The target is a DNA-binding transcriptional activator from Haemophilus.

Target sequence: MSNKTKDLGSFFQTRKHINATAKRHIAQKALDLLYENAVIGLDASSTSWYFAYLMPNIPCTVVTNSMFNINALVNKSNVKTIVTGGVYSAKYEAFYGPLSEYLLQRLHINFSVFSCSGIDKNGNIWESNELNASLKRKMMEASERAYLLIDSSKFEKTSLIQLADLSKINTHFF

Starting binder: MSEATLKELAEYLAELGMAEEDVADAVEALKDAGPNQAYGFVRGAAKFQDLDVDLDKVKEIVNQ

Computed backbone of the complex, before any changes:
Amino acid sequence: MSNKTKDLGSFFQTRKHINATAKRHIAQKALDLLYENAVIGLDASSTSWYFAYLMPNIPCTVVTNSMFNINALVNKSNVKTIVTGGVYSAKYEAFYGPLSEYLLQRLHINFSVFSCSGIDKNGNIWESNELNASLKRKMMEASERAYLLIDSSKFEKTSLIQLADLSKINTHFF
Amino acid sequence: MSEATLKELAEYLAELGMAEEDVADAVEALKDAGPNQAYGFVRGAAKFQDLDVDLDKVKEIVNQ
Repeated sequence: MSNKTKDLGSFFQTRKHINATAKRHIAQKALDLLYENAVIGLDASSTSWYFAYLMPNIPCTVVTNSMFNINALVNKSNVKTIVTGGVYSAKYEAFYGPLSEYLLQRLHINFSVFSCSGIDKNGNIWESNELNASLKRKMMEASERAYLLIDSSKFEKTSLIQLADLSKINTHFF
Repeated sequence: MSEATLKELAEYLAELGMAEEDVADAVEALKDAGPNQAYGFVRGAAKFQDLDVDLDKVKEIVNQ
């Protein structure tokens, strides 16, 4: 196939993956938060998956409820991964519920990284799923600092559940 | 994983529309991975990059 034939397909693939590239860059900026022996909370979002995938193999601890994040970290032998456990959701390949939240309440996390479904003009942060919202709130409560990673597709959007507002966020990355 | 297997997997991921930079990162992450680890990684990448992956084909590639 010539480059001309691939131009139309490439254009479609570029549009399909625009958010993936943005999420990669946002996560890459957030890697500056890392330091040795940090305890880091990662939610089950795509942006947190990029953070896990891109982070260097340094001595630290990651706390997560997502099997996808566990798989991204499997070859990083210096990273200790604590999986929350709880009720497994096959749809999200992640754990939720009171048992997951109980574990988080007993942990001290230096910082957490998470995403959301939207942020509105008033600075309210929205989530589409109650289980995700509840888990994220508990992770934020267990964390000294909370960092929101969002891309422009999330601006001026609301969803089912009001998760928090920007006053609960130490810094956001976009 | 053998270089031949990794090359075949990388070509498949690129064919599905994975961005060139992401393909390069996947190749680096998987060069020492076993078949089950590679399969799990591809499932995560497919999910978060919205790729229409044929998981049976991935199994055939990584287990050769």

Every structure and outcome here is computed, and no binding has been measured.

## Mutant 1

Problem: What does D25E, in the binder's second helix, do?

Solution: It ranks about the same as the start and is dropped. The side chain lengthens but keeps its charge, and neither version docks reliably.

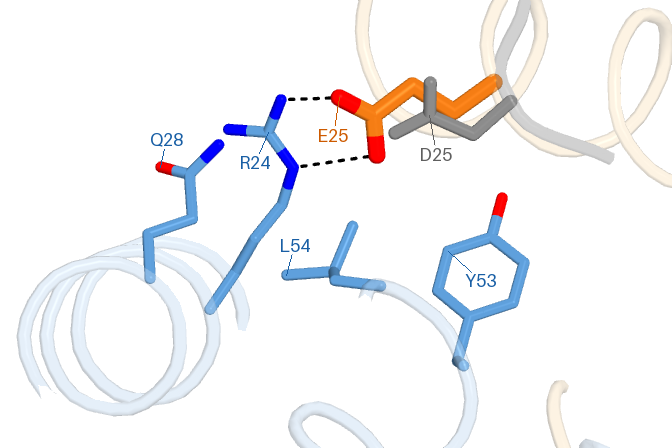
D25E near target R24, Q28, Y53 and L54, with the old side chain gray, the new one orange and target residues blue. Each close-up shows one of several predicted models, with close polar atoms joined by dashes; the text counts only contacts that most of the models share.

## Mutant 2

Problem: How does E15K, a charge reversal in the first helix, compare?

Solution: The score is essentially unchanged, so the start stays. The lysine finds no lasting partner on the target.

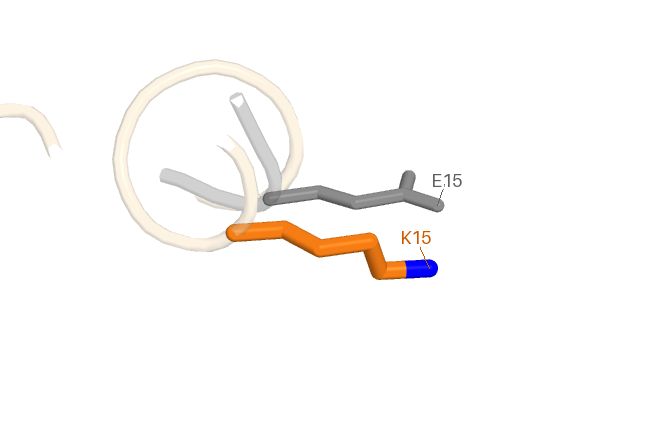
E15K, with no target residue close enough to draw.

## Mutant 3

Problem: What about K47D in the third helix, with D50G in the following loop?

Solution: The pair ranks worse and is discarded. One reverses a charge and the other removes a side chain, but without reliable docking, contacts cannot explain the result.

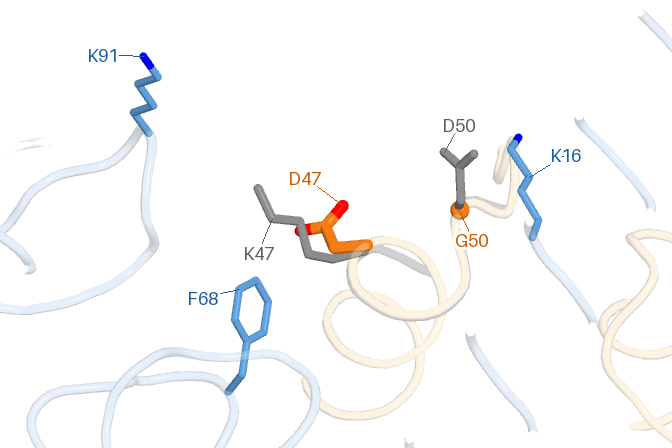
K47D and D50G near target K16, F68 and K91.

## Mutant 4

Problem: How do G40A and K47M, both in the third helix, fare?

Solution: This mutant is inferior by the score and is dropped. Docking remains uncertain. Like mutant 3, it loses binder K47's positive charge, though neither isolates that change.

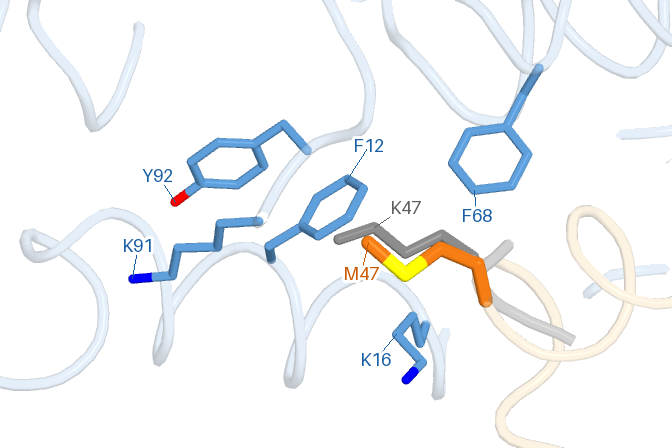
K47M near target F12, K16, F68, K91 and Y92.

## Mutant 5

Problem: What follows from D25S?

Solution: It ranks level with the start, which is retained. The small, neutral serine only grazes target L54.

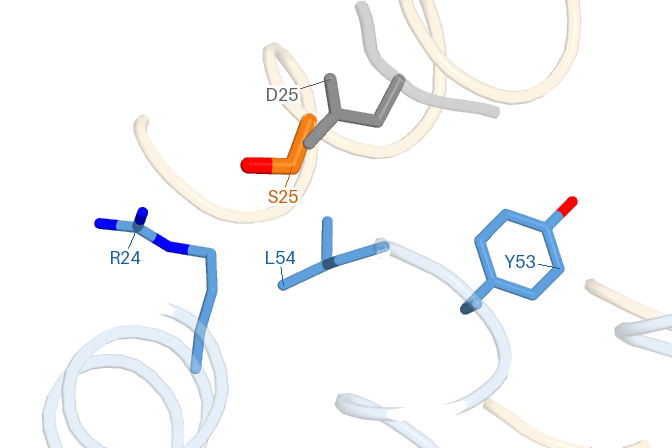
D25S near target R24, Y53 and L54.

## Mutant 6

Problem: What is the effect of Q37W in the third helix?

Solution: The score shows no real difference, so the mutation is dropped. Even with a large aromatic ring here, the binder's placement stays uncertain.

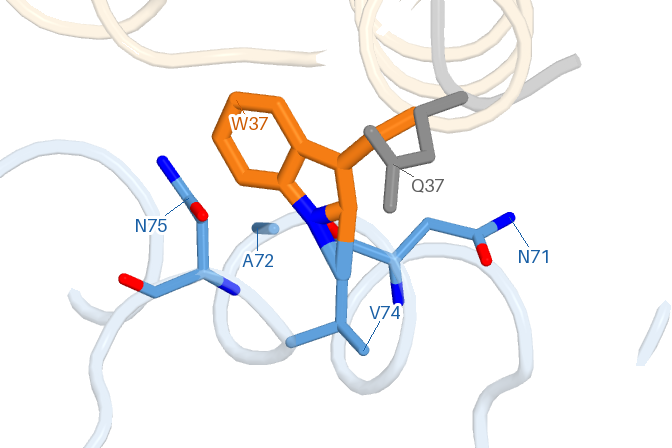
Q37W near target N71, A72, V74 and N75.

## Mutant 7

Problem: What happens when the loop mutation G17D joins D25S and the third-helix mutation Q49F?

Solution: The trio ranks far better and becomes the best design so far. The binder now docks in a defined position. Its D17 forms a backbone-to-backbone hydrogen bond with target K16, while its S25 rests against target R24 and hydrogen-bonds to target T21 and R24. Binder F49 nestles against target I18, K23 and W49, with a backbone hydrogen bond to K16.

Burying a nonpolar ring plausibly anchors the complex, but no mutation can take sole credit. D25S alone made no difference.

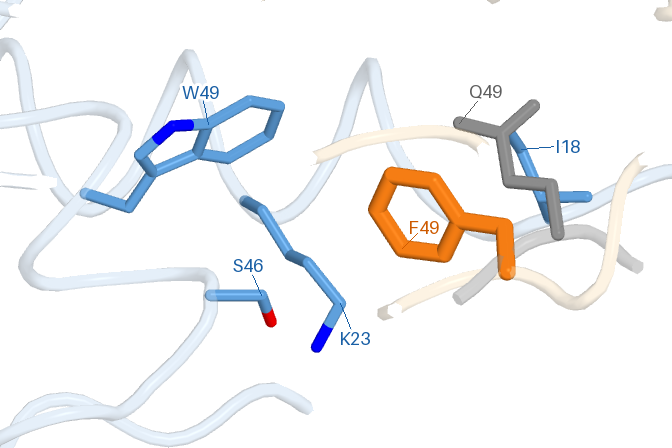
Q49F near target I18, K23, S46 and W49, with the old binder overlaid on the new pose.

## Mutant 8

Problem: How does this design respond to A19S in a loop and G44S in the third helix?

Solution: It ranks far worse, and both are discarded. Binder A19 had brushed target R15 and K16, and binder G44 target W49 and F68. Docking now becomes unreliable, and either added hydroxyl could be responsible.

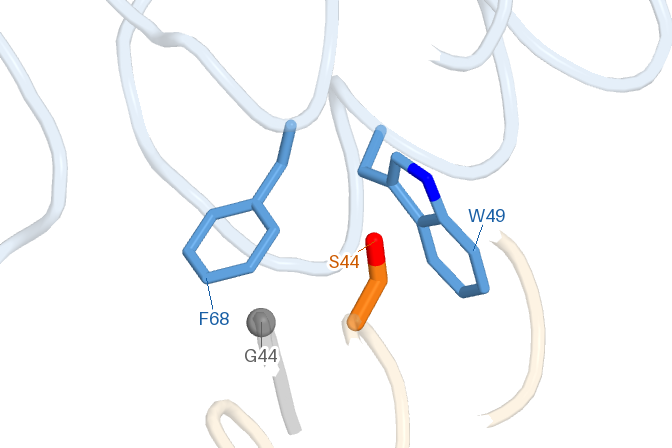
G44S near target W49 and F68.

## Mutant 9

Problem: What do G40E and F48M do in the third helix?

Solution: The mutant is far inferior by the score and is dropped. Binder G40 lay near target Y53 and F68, and binder F48 pressed against target S45, S46, W49 and F68. Adding a charge beside aromatic rings or losing a flat ring could explain why the defined placement disappears.

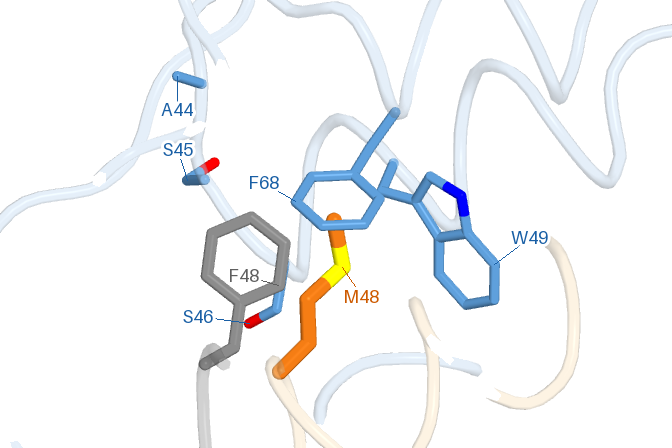
F48M near target A44, S45, S46, W49 and F68.

## Mutant 10

Problem: What comes of A33D in the second helix?

Solution: It ranks better and is carried forward. The alanine had no lasting contact, whereas the aspartate hydrogen-bonds to target N75, whose amide suits a carboxylate. Binder E21 gains contacts with target R24 and H25, and binder D22 with target T21, although binder F49 leaves target W49. The benefit may partly reflect this resettling.

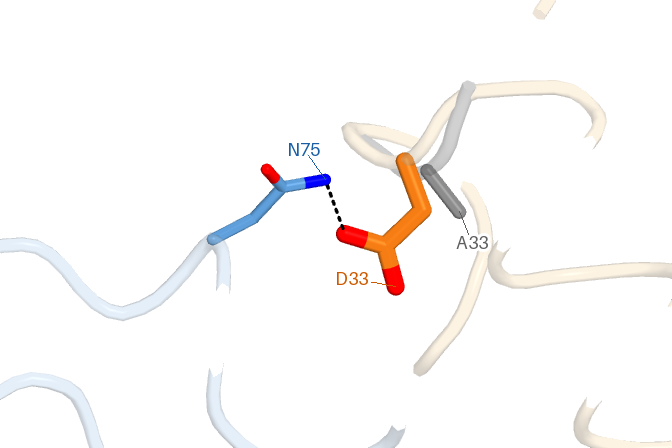
A33D near target N75, with the old binder overlaid on the new pose.

## Mutant 11

Problem: How does G44S fare alongside N36D, also in the third helix?

Solution: This pair is far superior by the score and gives the new best design so far. Binder S44 sits against target W49 and F68, which glycine only skimmed. Binder D36 loses the asparagine's faint contact with target N71. Binder D22 moves from target T21 to Y50, and binder D17 meets target H17.

Serine may fill a small gap beside the rings, but the two mutations are not separated.

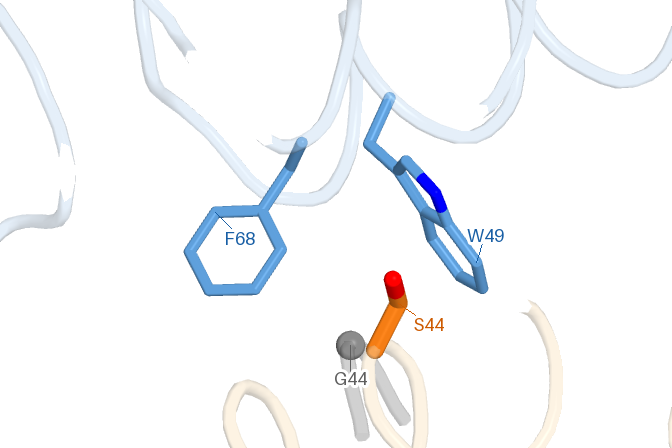
G44S near target W49 and F68.

## Mutant 12

Problem: What results from M18L in a loop, D22Q in the second helix and A45W in the third?

Solution: They rank far worse and are dropped. Binder D22 had a salt bridge with target R24 and a hydrogen bond to target Y50, and neutral glutamine keeps neither. Binder L18 skims target R15 instead of H17. Binder W45 still meets target W49, but the binder shifts and its E21 also loses R24. Lost charge pairing and added bulk are both plausible causes.

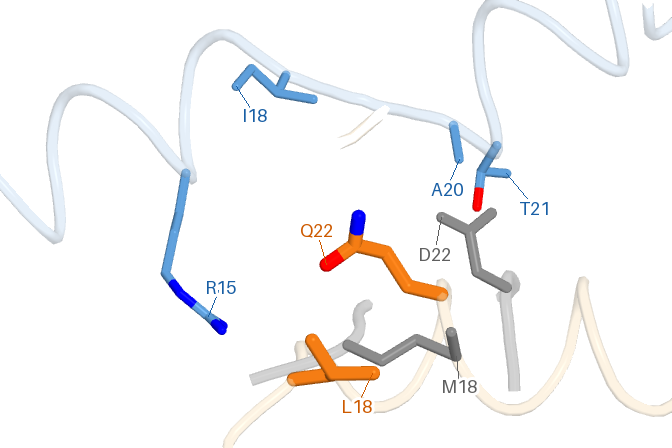
D22Q and M18L near target R15, I18, A20 and T21, with the old binder overlaid on the new pose.

## Mutant 13

Problem: What does A19S do alone?

Solution: It ranks far worse, so alanine stays. Its light contacts with target H17, A20 and T21 shrink to T21 alone. Binder D22 loses target Y50, and binder S25 its hydrogen bond to target R24. A polar group here seems to unsettle its neighbors, which may also explain mutant 8.

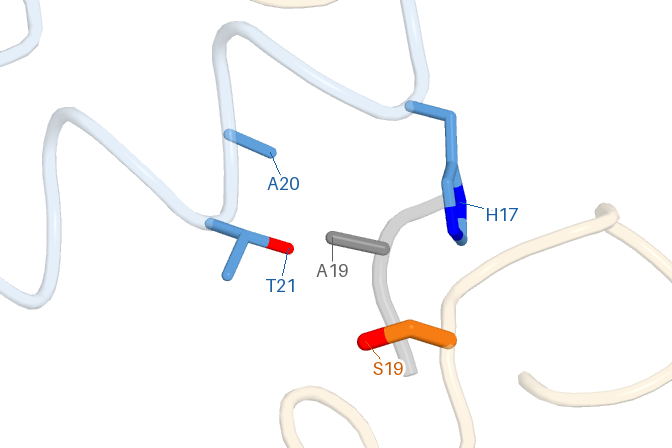
A19S near target H17, A20 and T21.

## Mutant 14

Problem: How does the loop mutation D50A compare?

Solution: It is far inferior by the score and is discarded. This position's backbone hydrogen bond with target K16 disappears, as does binder D17's packing against target H17. Alanine has the same backbone atoms, so aspartate may help by shaping the loop.

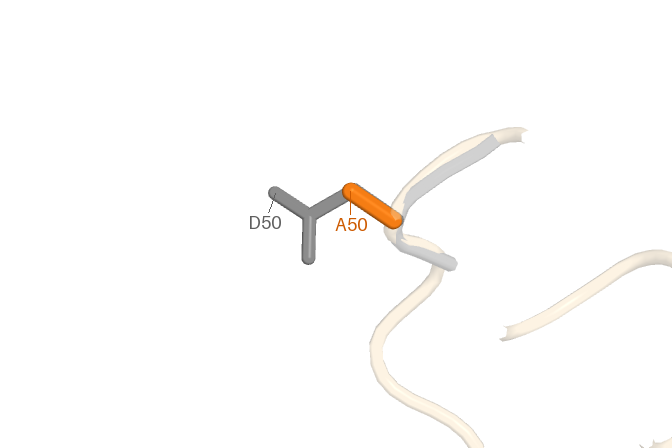
D50A, with the old binder overlaid on the new pose and no target residue close enough to draw.

## Mutant 15

Problem: What happens with D22T and S25D in the second helix, plus R43V in the third?

Solution: The mutant ranks far worse and is dropped. It no longer docks reliably. Binder D22 and R43 had formed salt bridges with target R24 and E93 respectively, which neutral replacements cannot do. Binder S25 had hydrogen-bonded to target R24 and Y53. Any of these changes could matter.

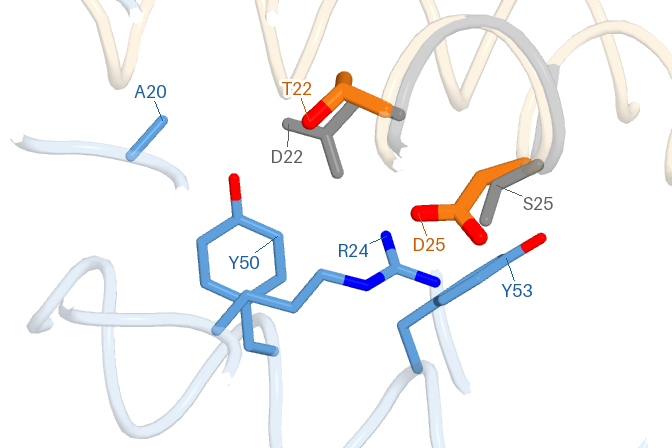
S25D and D22T near target A20, R24, Y50 and Y53, with the mutant overlaid on the earlier pose.

## Mutant 16

Problem: How do A29I, in the second helix, and F49I fare?

Solution: Together they are far inferior by the score, and neither is kept. Binder I29 meets target Y53 more fully than alanine did. However, where binder F49 touched target A20, K23, S46 and Y50, isoleucine retains only A20. The shorter, branched chain probably underfills the site, though A29I may contribute.

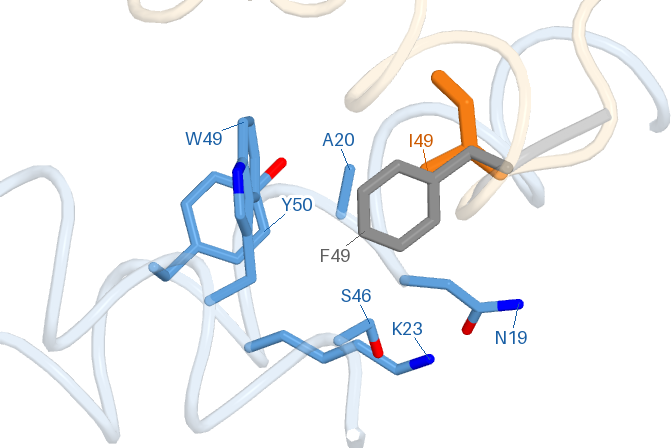
F49I near target N19, A20, K23, S46, W49 and Y50.

## Mutant 17

Problem: What do A19Q, Q37H and S44W do together?

Solution: They rank far worse and are discarded. Docking becomes uncertain. Binder Q37 had rested on target N75, binder A19 near target H17, A20 and T21, and binder S44 against target W49 and F68. Larger side chains at 19 and 44 may not fit, but no cause is isolated.

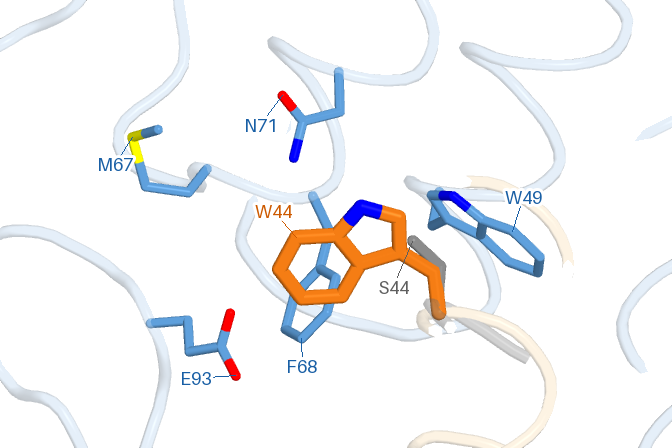
S44W near target W49, M67, F68, N71 and E93, with the mutant overlaid on the earlier pose.

## Mutant 18

Problem: What is the effect of the loop mutation L51A?

Solution: It ranks far worse and is dropped. Both side chains only graze target K16, so direct contact explains little. Binder D22 loses target Y50, and binder S25 its hydrogen bond to target R24, suggesting that leucine supports the binder's shape.

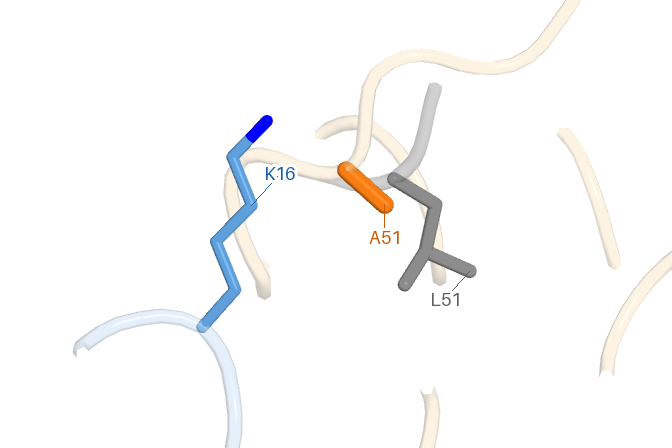
L51A near target K16.

## What this target wants

The best design overall is mutant 11, carrying G17D, D25S, A33D, N36D, G44S and Q49F. It ranks far better than the start, with a confidently predicted interface.

Final binder: MSEATLKELAEYLAELDMAEEDVASAVEALKDDGPDQAYGFVRSAAKFFDLDVDLDKVKEIVNQ

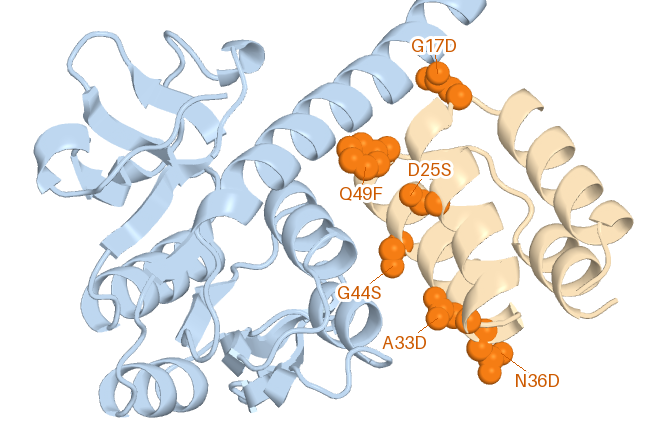
The final complex, with the target pale blue, the binder pale orange and the mutated side chains as orange spheres.

The predictions favor an aromatic core. Binder F41, F48 and F49 cover the target surface around S46, W49, Y50, Y53 and F68, with small binder S44 and A45 fitted against W49.

Around it, they favor complementary charges and hydrogen bonds: acidic binder E21 and D22 and the hydroxyl of binder S25 for target R24, and basic binder R43 and K47 for target E93. Binder D17 and D50 engage target H17 and K16, and binder Q37 rests on target N75. Binder D33 and D36 came with improvements but show no steady contact in the final model.

Single mutations argue for keeping binder A19, D50 and L51. Combined mutations suggest, less firmly, avoiding bulk at binder positions 44 and 45, charge at 40, loss of the rings at 48 and 49, and removal of the salt bridges.